Designing a minibinder for bacterial Stage V sporulation protein S

Target, Stage V sporulation protein S: MEMLKVSANSNPKSVAGALAAVLREEGSAELQSVGAGAVNQAVKAIAIVRGFVAPNGMDLITIPAFVEIEIGGEERTAIKFIIEQR

Starting binder: MSREEEEELFEAAYDAVQELRRQGVSAEDAVKIVMAVLEAEKKLARGDPELREIFELLIEFLKIYAENQ

A model of the two together, with the target as the first chain:
Amino acid sequence: MEMLKVSANSNPKSVAGALAAVLREEGSAELQSVGAGAVNQAVKAIAIVRGFVAPNGMDLITIPAFVEIEIGGEERTAIKFIIEQR
Amino acid sequence: MSREEEEELFEAAYDAVQELRRQGVSAEDAVKIVMAVLEAEKKLARGDPELREIFELLIEFLKIYAENQ
């Protein structure tokens, strides 16, 4: 499962483009977001990607989960979005 | 620009990368080549803010996609 990192400065359209490519290649994807700004951009990208992949017949579900990650030797709580087809 | 037009542009950039890979270029190098072309096109579009924004979207798409490679 491929994981895409999203930041508060990410453009949701560009994230959605990458997400669509991964979904077409792998059938599922994950987004990783740290902080409220990144979460906002991730959710926007997920909403946008539904339109990009609808012509492919993909009907997506999204499962948010807390994960612990390490940044610069420090543990941080992030939100992972698991995106799958139903 | 419509969402359909945006998707077509993302697909075009993706297809360019995949064609280079099919020709034997590494995934990393294929992305760098396509991004270099898009950066040059963005510089040529300095008088057209909408066109520059399109190139910025495509460059960011490839950066995000390449992190997955």

Every structure and every effect on binding described here is computed, not measured.

Round 1. What consequence does the binder mutation L57R have for predicted binding to the target? Prediction: Binding becomes weaker than for the starting design, which stays the baseline. Binder L57, on helix 3, rests against target N11 and K13 and makes a backbone hydrogen bond with target S14. With arginine, the binder cannot be placed reliably. A positive charge beside target K13 may be unwelcome.

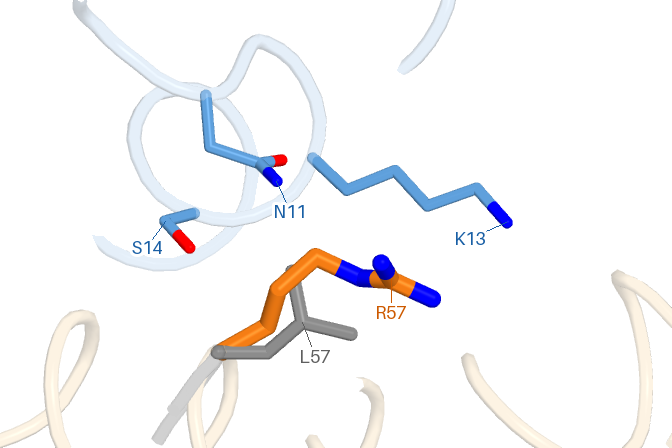
L57R near target N11, K13 and S14, with the old side chain in gray, the new one in orange and target residues in blue. Throughout, dashed lines are the polar contacts of just the one model drawn; the description keeps to bonds found in a majority of the models.

Round 2. What is the effect of E60T/E67Y on modelled affinity for the target? Prediction: Affinity decreases, and both mutations are dropped. On binder helix 3, E60 hydrogen-bonds to the backbone of target N11 and touches target S14, while binder E67 has no lasting contact. The variant's placement is uncertain. Threonine may be too short to keep the hydrogen bond, though the tyrosine could also contribute.

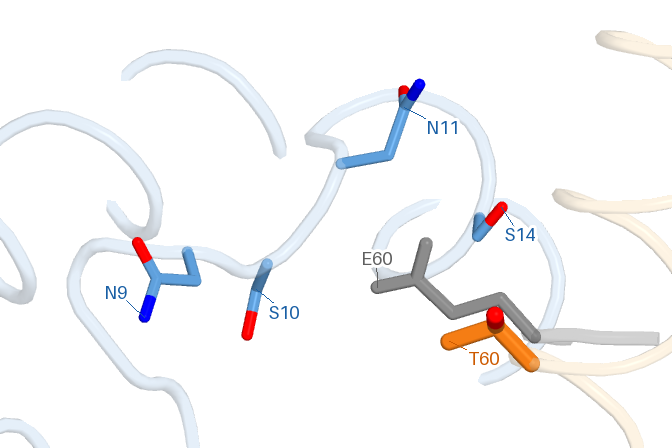
E60T superimposed on the earlier design's pose, with target N9, S10, N11 and S14.

Round 3. Does E7Q weaken or strengthen the computed association with the target? Prediction: It weakens it, so glutamate stays. Binder E7, on helix 1, forms a salt bridge with target R24 and lies against target F52. No dependable complex emerges with glutamine. Since the two side chains are similar in size, losing the charge that pairs with target R24 is a plausible cause in this baseline.

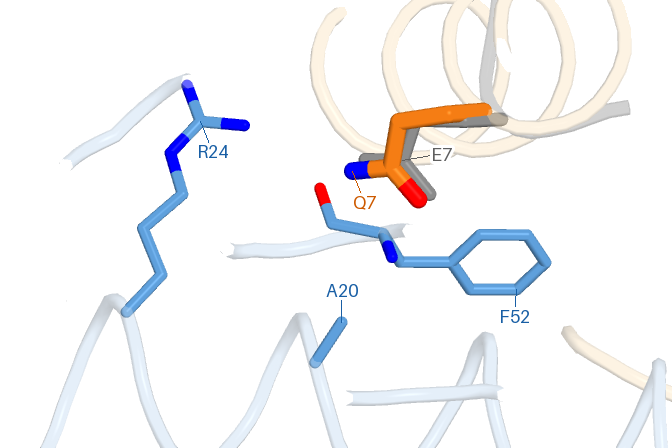
E7Q with target A20, R24 and F52.

Round 4. Is L57I predicted to strengthen or weaken binding? Prediction: It strengthens binding and enters the baseline. Binder I57 keeps leucine's contacts with target N11 and K13 and the backbone hydrogen bond with target S14, and now also packs against that serine. Isoleucine is similarly nonpolar but branches closer to the backbone, which may fit the start of this target helix more snugly.

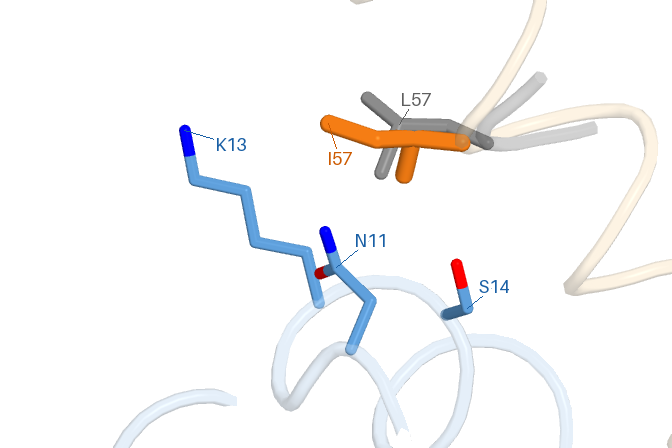
L57I with target N11, K13 and S14.

Round 5. Is F61Y/N68Y predicted to improve on the baseline? Prediction: No, it is a large step backward and is discarded. On helix 3, binder F61 covers target S14, G17 and A18, and binder N68 touches target L4. The variant finds no convincing placement. Those small target helix residues may leave little room for an added hydroxyl at binder position 61, but extra bulk at 68 could also hurt.

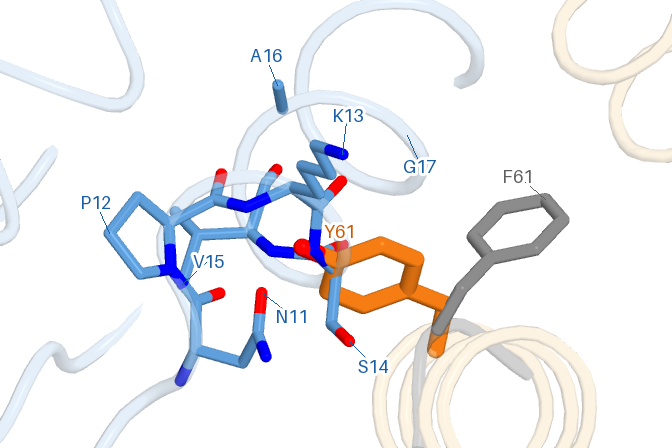
F61Y superimposed on the earlier design's pose, with target residues N11 through G17.

Round 6. What consequence does Q18M/F61Y have for predicted binding? Prediction: Binding becomes much weaker, and the baseline stands. Binder Q18, on helix 1, only grazes target E25, whereas binder F61 sits on target S14, G17 and A18. Again the bound arrangement is uncertain. Two large losses sharing F61Y suggest that burying a hydroxyl here is costly, although neither isolates that mutation.

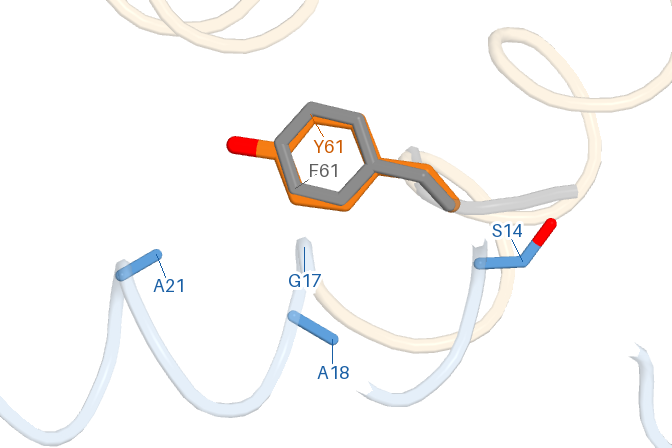
F61Y with target S14, G17, A18 and A21.

Round 7. How does E7F affect modelled affinity? Prediction: There is no discernible effect, and it is not adopted. In this baseline, binder E7 contacts only target F52, as does phenylalanine. Elsewhere, binder F10 gains contact with target S14, binder Y14 meets target R24, and binder D15 forms a salt bridge with that arginine, while binder I57 loses target N11. These shifts may offset one another or simply matter little.

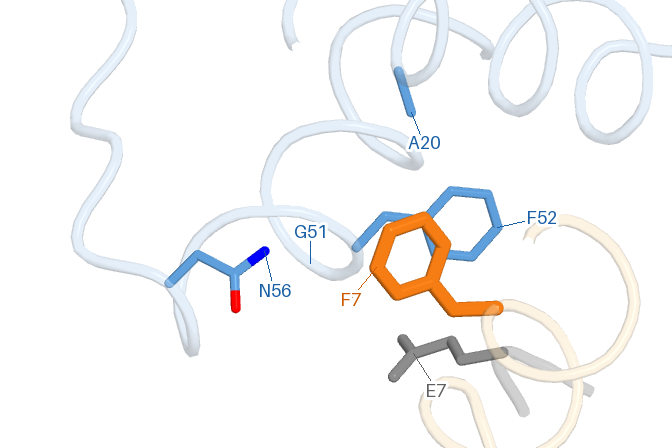
E7F with target A20, G51, F52 and N56.

Round 8. Does E7I/F55Y weaken or strengthen the computed association? Prediction: It does neither, so the baseline is unchanged. Isoleucine at binder position 7 leans on target F52 just as glutamate does. Binder position 55, on helix 3, has no persistent target contact with either ring. As with E7F, a more hydrophobic neighbor for target F52 seems to offer no advantage.

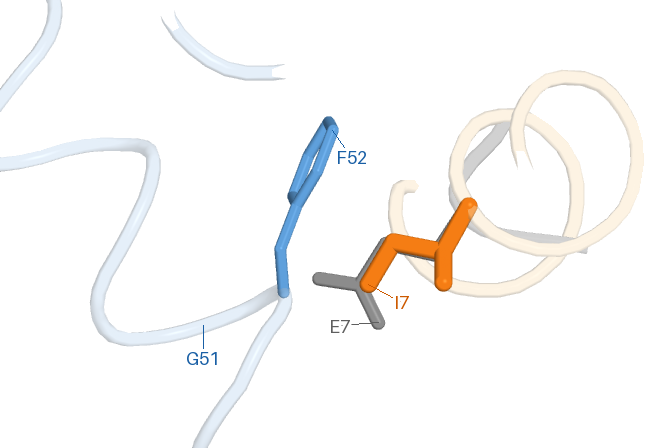
E7I with target G51 and F52.

Round 9. Is E7A/E11N predicted to strengthen or weaken binding? Prediction: It weakens binding, and neither mutation is kept. On helix 1, binder E7 touches target F52 and binder E11 forms a salt bridge with target R24. The variant has no well-defined position on the target. Shortening both side chains and removing their charges may loosen this helix's hold, but their separate effects are unknown.

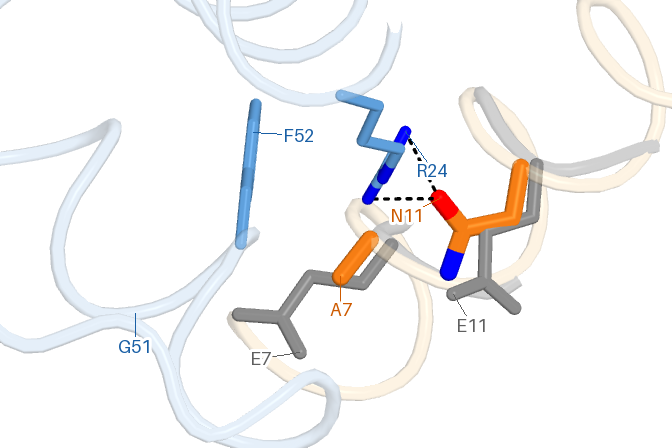
E7A/E11N with target R24, G51 and F52.

Round 10. Is E41K expected to improve on the baseline? Prediction: Yes, it is an improvement and is carried forward. Binder position 41 lies on helix 2 and makes no sustained target contact as glutamate or lysine, so the contacts do not explain the gain. The charge reversal might ease repulsion within this glutamate-rich binder.

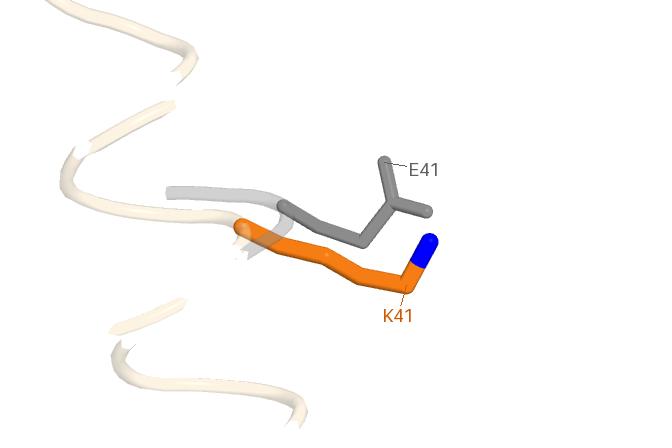
E41K, with no target residue near enough to be drawn.

Round 11. What consequence does I57N have for predicted binding? Prediction: Binding becomes much weaker, so isoleucine stays. Binder I57 fits against target N11, K13 and S14, with a backbone hydrogen bond to the serine. Asparagine is similar in size but polar, and yields no trustworthy complex. Together with L57R and L57I, this suggests that the site favors a well-shaped nonpolar side chain.

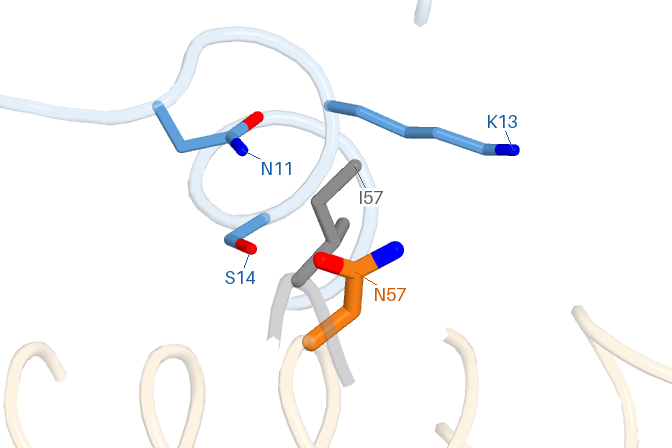
I57N with target N11, K13 and S14.

Round 12. What is the effect of Q18M/N68S on modelled affinity? Prediction: Affinity increases, and both mutations join the baseline. Binder M18 gives up glutamine's faint contact with target E25. Binder S68 keeps asparagine's contact with target L4 but loses target E2, and binder Y65 now reaches target V22. A smaller residue at 68 may let helix 3 settle better, though methionine could share the credit.

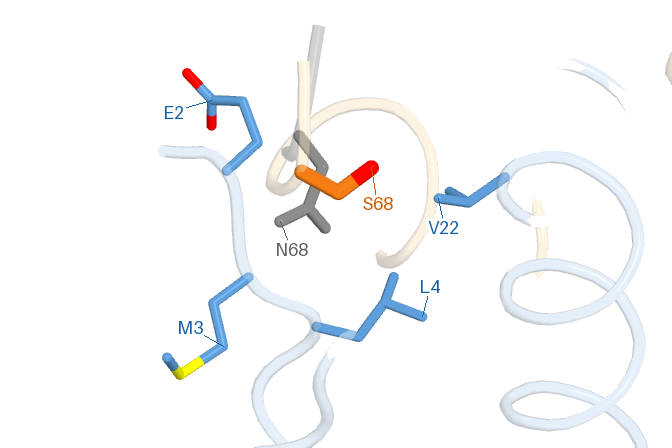
N68S with target E2, M3, L4 and V22.

Round 13. Does R3E/A27L weaken or strengthen the computed association? Prediction: It strengthens it, and both are retained. On helix 1, binder R3 only brushes target I48, whereas E3 rests against target F52. Binder F10 gains contact with target S14, and binder E11 recovers a salt bridge with target R24 that had lapsed. Binder position 27, on helix 2, has no steady target contact before or after. Better seating of helix 1 is plausible, but either mutation could be responsible.

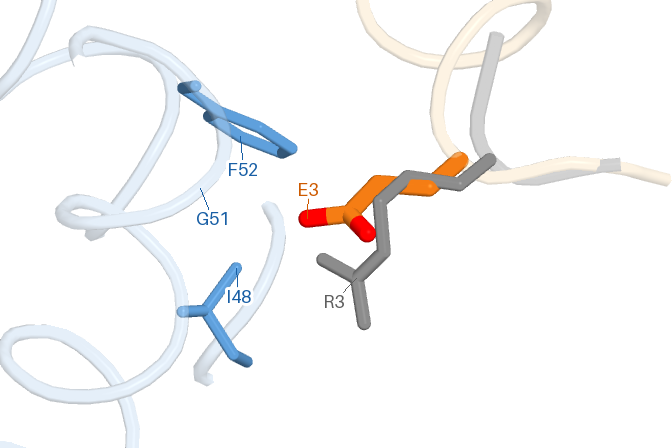
R3E with target I48, G51 and F52.

Round 14. Is E7M/Y65D predicted to strengthen or weaken binding? Prediction: It weakens binding greatly and is discarded. Binder E7 touches target F52, while binder Y65, on helix 3, lies across target A21, V22 and E25 and hydrogen-bonds to that glutamate. The variant cannot be positioned with confidence. Since binder position 7 tolerates other large nonpolar residues, Y65D is the likelier cause: it removes the ring and puts negative charge near target E25.

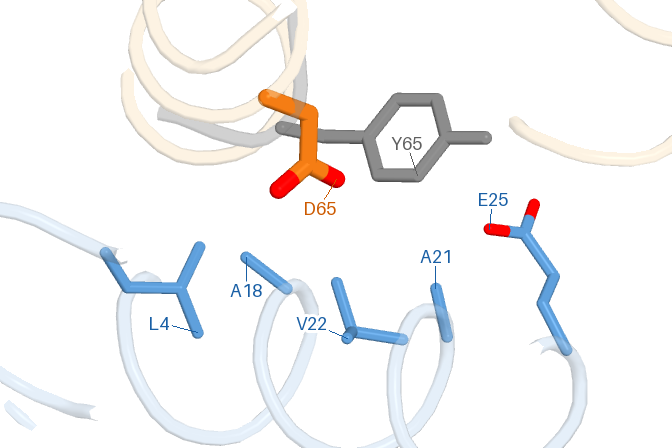
Y65D superimposed on the earlier design's pose, with target L4, A18, A21, V22 and E25.

Round 15. Is F10L/S68N predicted to be an improvement on the baseline? Prediction: No, it is a step backward and is not kept. Binder F10, on helix 1, spans target S14, G17 and F52, but leucine reaches only the last two. Binder N68 trades serine's contact with target L4 for a hydrogen bond to the backbone of target M3. Lost packing at either site could account for the decline.

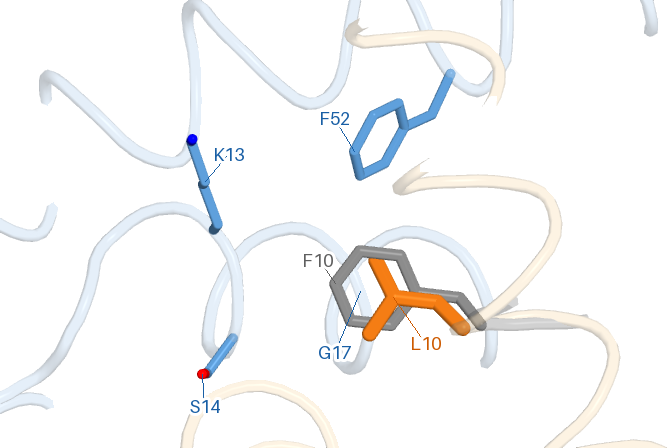
F10L with target K13, S14, G17 and F52.

Round 16. What consequence does Y14H/Y65V have for predicted binding? Prediction: Binding becomes much weaker, so both tyrosines stay. Binder Y14, on helix 1, and binder Y65 each contact target A21 and hydrogen-bond to target E25, with Y65 also touching target V22. Neither replacement holds a target contact, and binder S68 loses target L4. The shorter side chains probably cannot reach this patch, though their shares of the loss are unresolved.

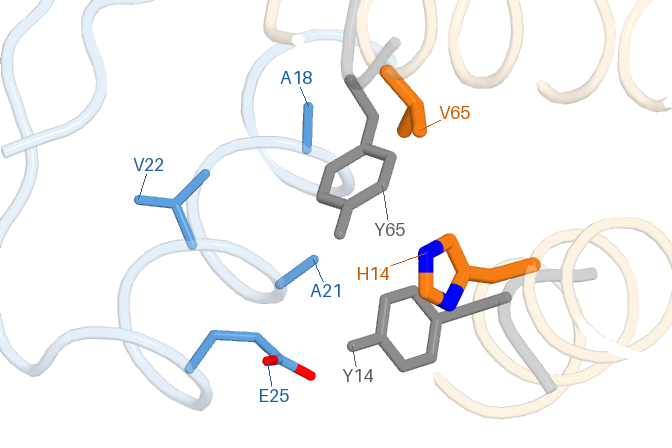
Y14H/Y65V with target A18, A21, V22 and E25.

Round 17. How does E7A/S68N affect modelled affinity? Prediction: Affinity decreases, and the baseline holds. Binder A7 still touches target F52, binder N68 contacts target M3 as well as L4, and binder E11 adds packing against target R24. These contacts do not explain the loss. Each mutation has appeared in another unfavorable pair, so either may contribute.

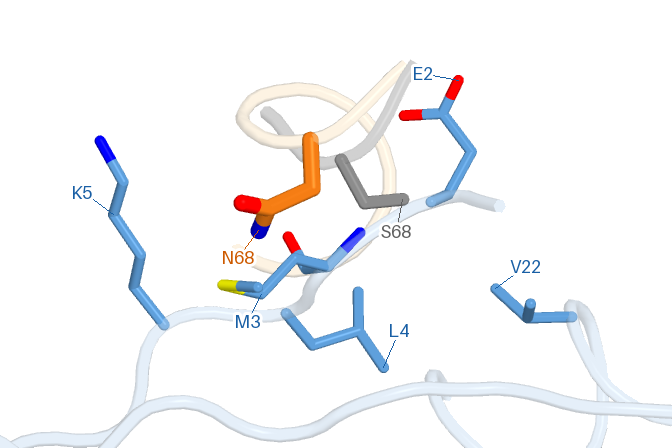
S68N with target E2, M3, L4, K5 and V22.

Round 18. Does E11K weaken or strengthen the computed association? Prediction: It does neither, and glutamate is retained. The salt bridge from binder E11 to target R24 gives way to a glancing contact from lysine. Tolerance of a charge reversal suggests that this bridge adds little here, perhaps because flexible side chains can turn toward water.

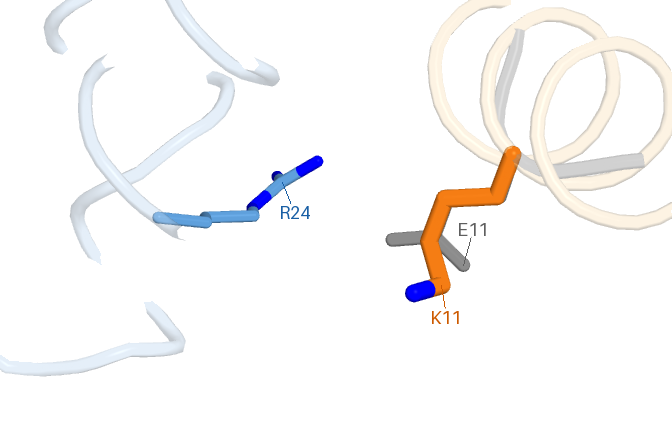
E11K with target R24.

Round 19. Is F61V predicted to strengthen or weaken binding? Prediction: It weakens binding greatly, so phenylalanine stays. The ring of binder F61 covers target S14, G17 and A18, whereas valine gives no reliable bound arrangement. Valine is nonpolar too, but probably too short to fill the hollow over the glycine. With the F61Y pairs, this points to a close fit for phenylalanine.

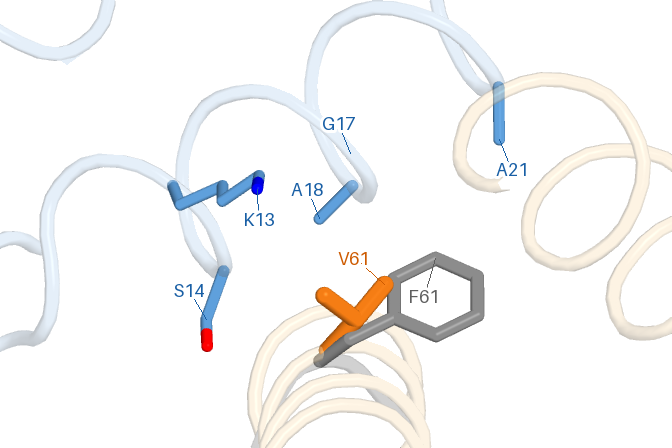
F61V with target K13, S14, G17, A18 and A21.

The best design overall carries R3E/Q18M/A27L/E41K/L57I/N68S. It is predicted to be far better than the starting binder, and its interface is modelled with confidence.

Final binder: MSEEEEEELFEAAYDAVMELRRQGVSLEDAVKIVMAVLEAKKKLARGDPELREIFEILIEFLKIYAESQ

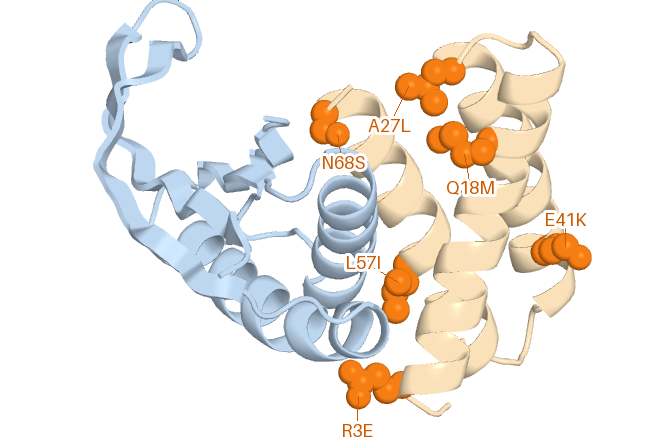
The whole final complex, with the target in pale blue, the binder in pale orange and side chains that differ from the start as orange spheres.

The predictions favor a binder that lays helices 1 and 3 over the target helix running from K13 to E25. At the center, they favor phenylalanine at binder position 61, and tentatively at 10, over target S14 and G17. Binder I64, never varied, packs alongside on target S14, V15 and A18. At one end, isoleucine is preferred to leucine at binder position 57, and binder E60 hydrogen-bonds to target S14 and the backbone of target N11. At the other, binder Y14 and Y65 supply rings for target A21 and hydrogen bonds for target E25.

Around the edge, the predictions favor a small serine at binder position 68 beside target L4 and glutamate at binder position 3 beside target F52, although these arrive paired with binder M18 and L27. Binder K41 helps without a direct contact. Binder position 7 accepts large nonpolar residues and position 11 accepts lysine, without gain, but E7Q and the pairs containing E7A fare worse. The main changes to avoid are a polar or charged residue at binder position 57, valine or probably tyrosine at 61, and shorter replacements for the tyrosines facing target E25.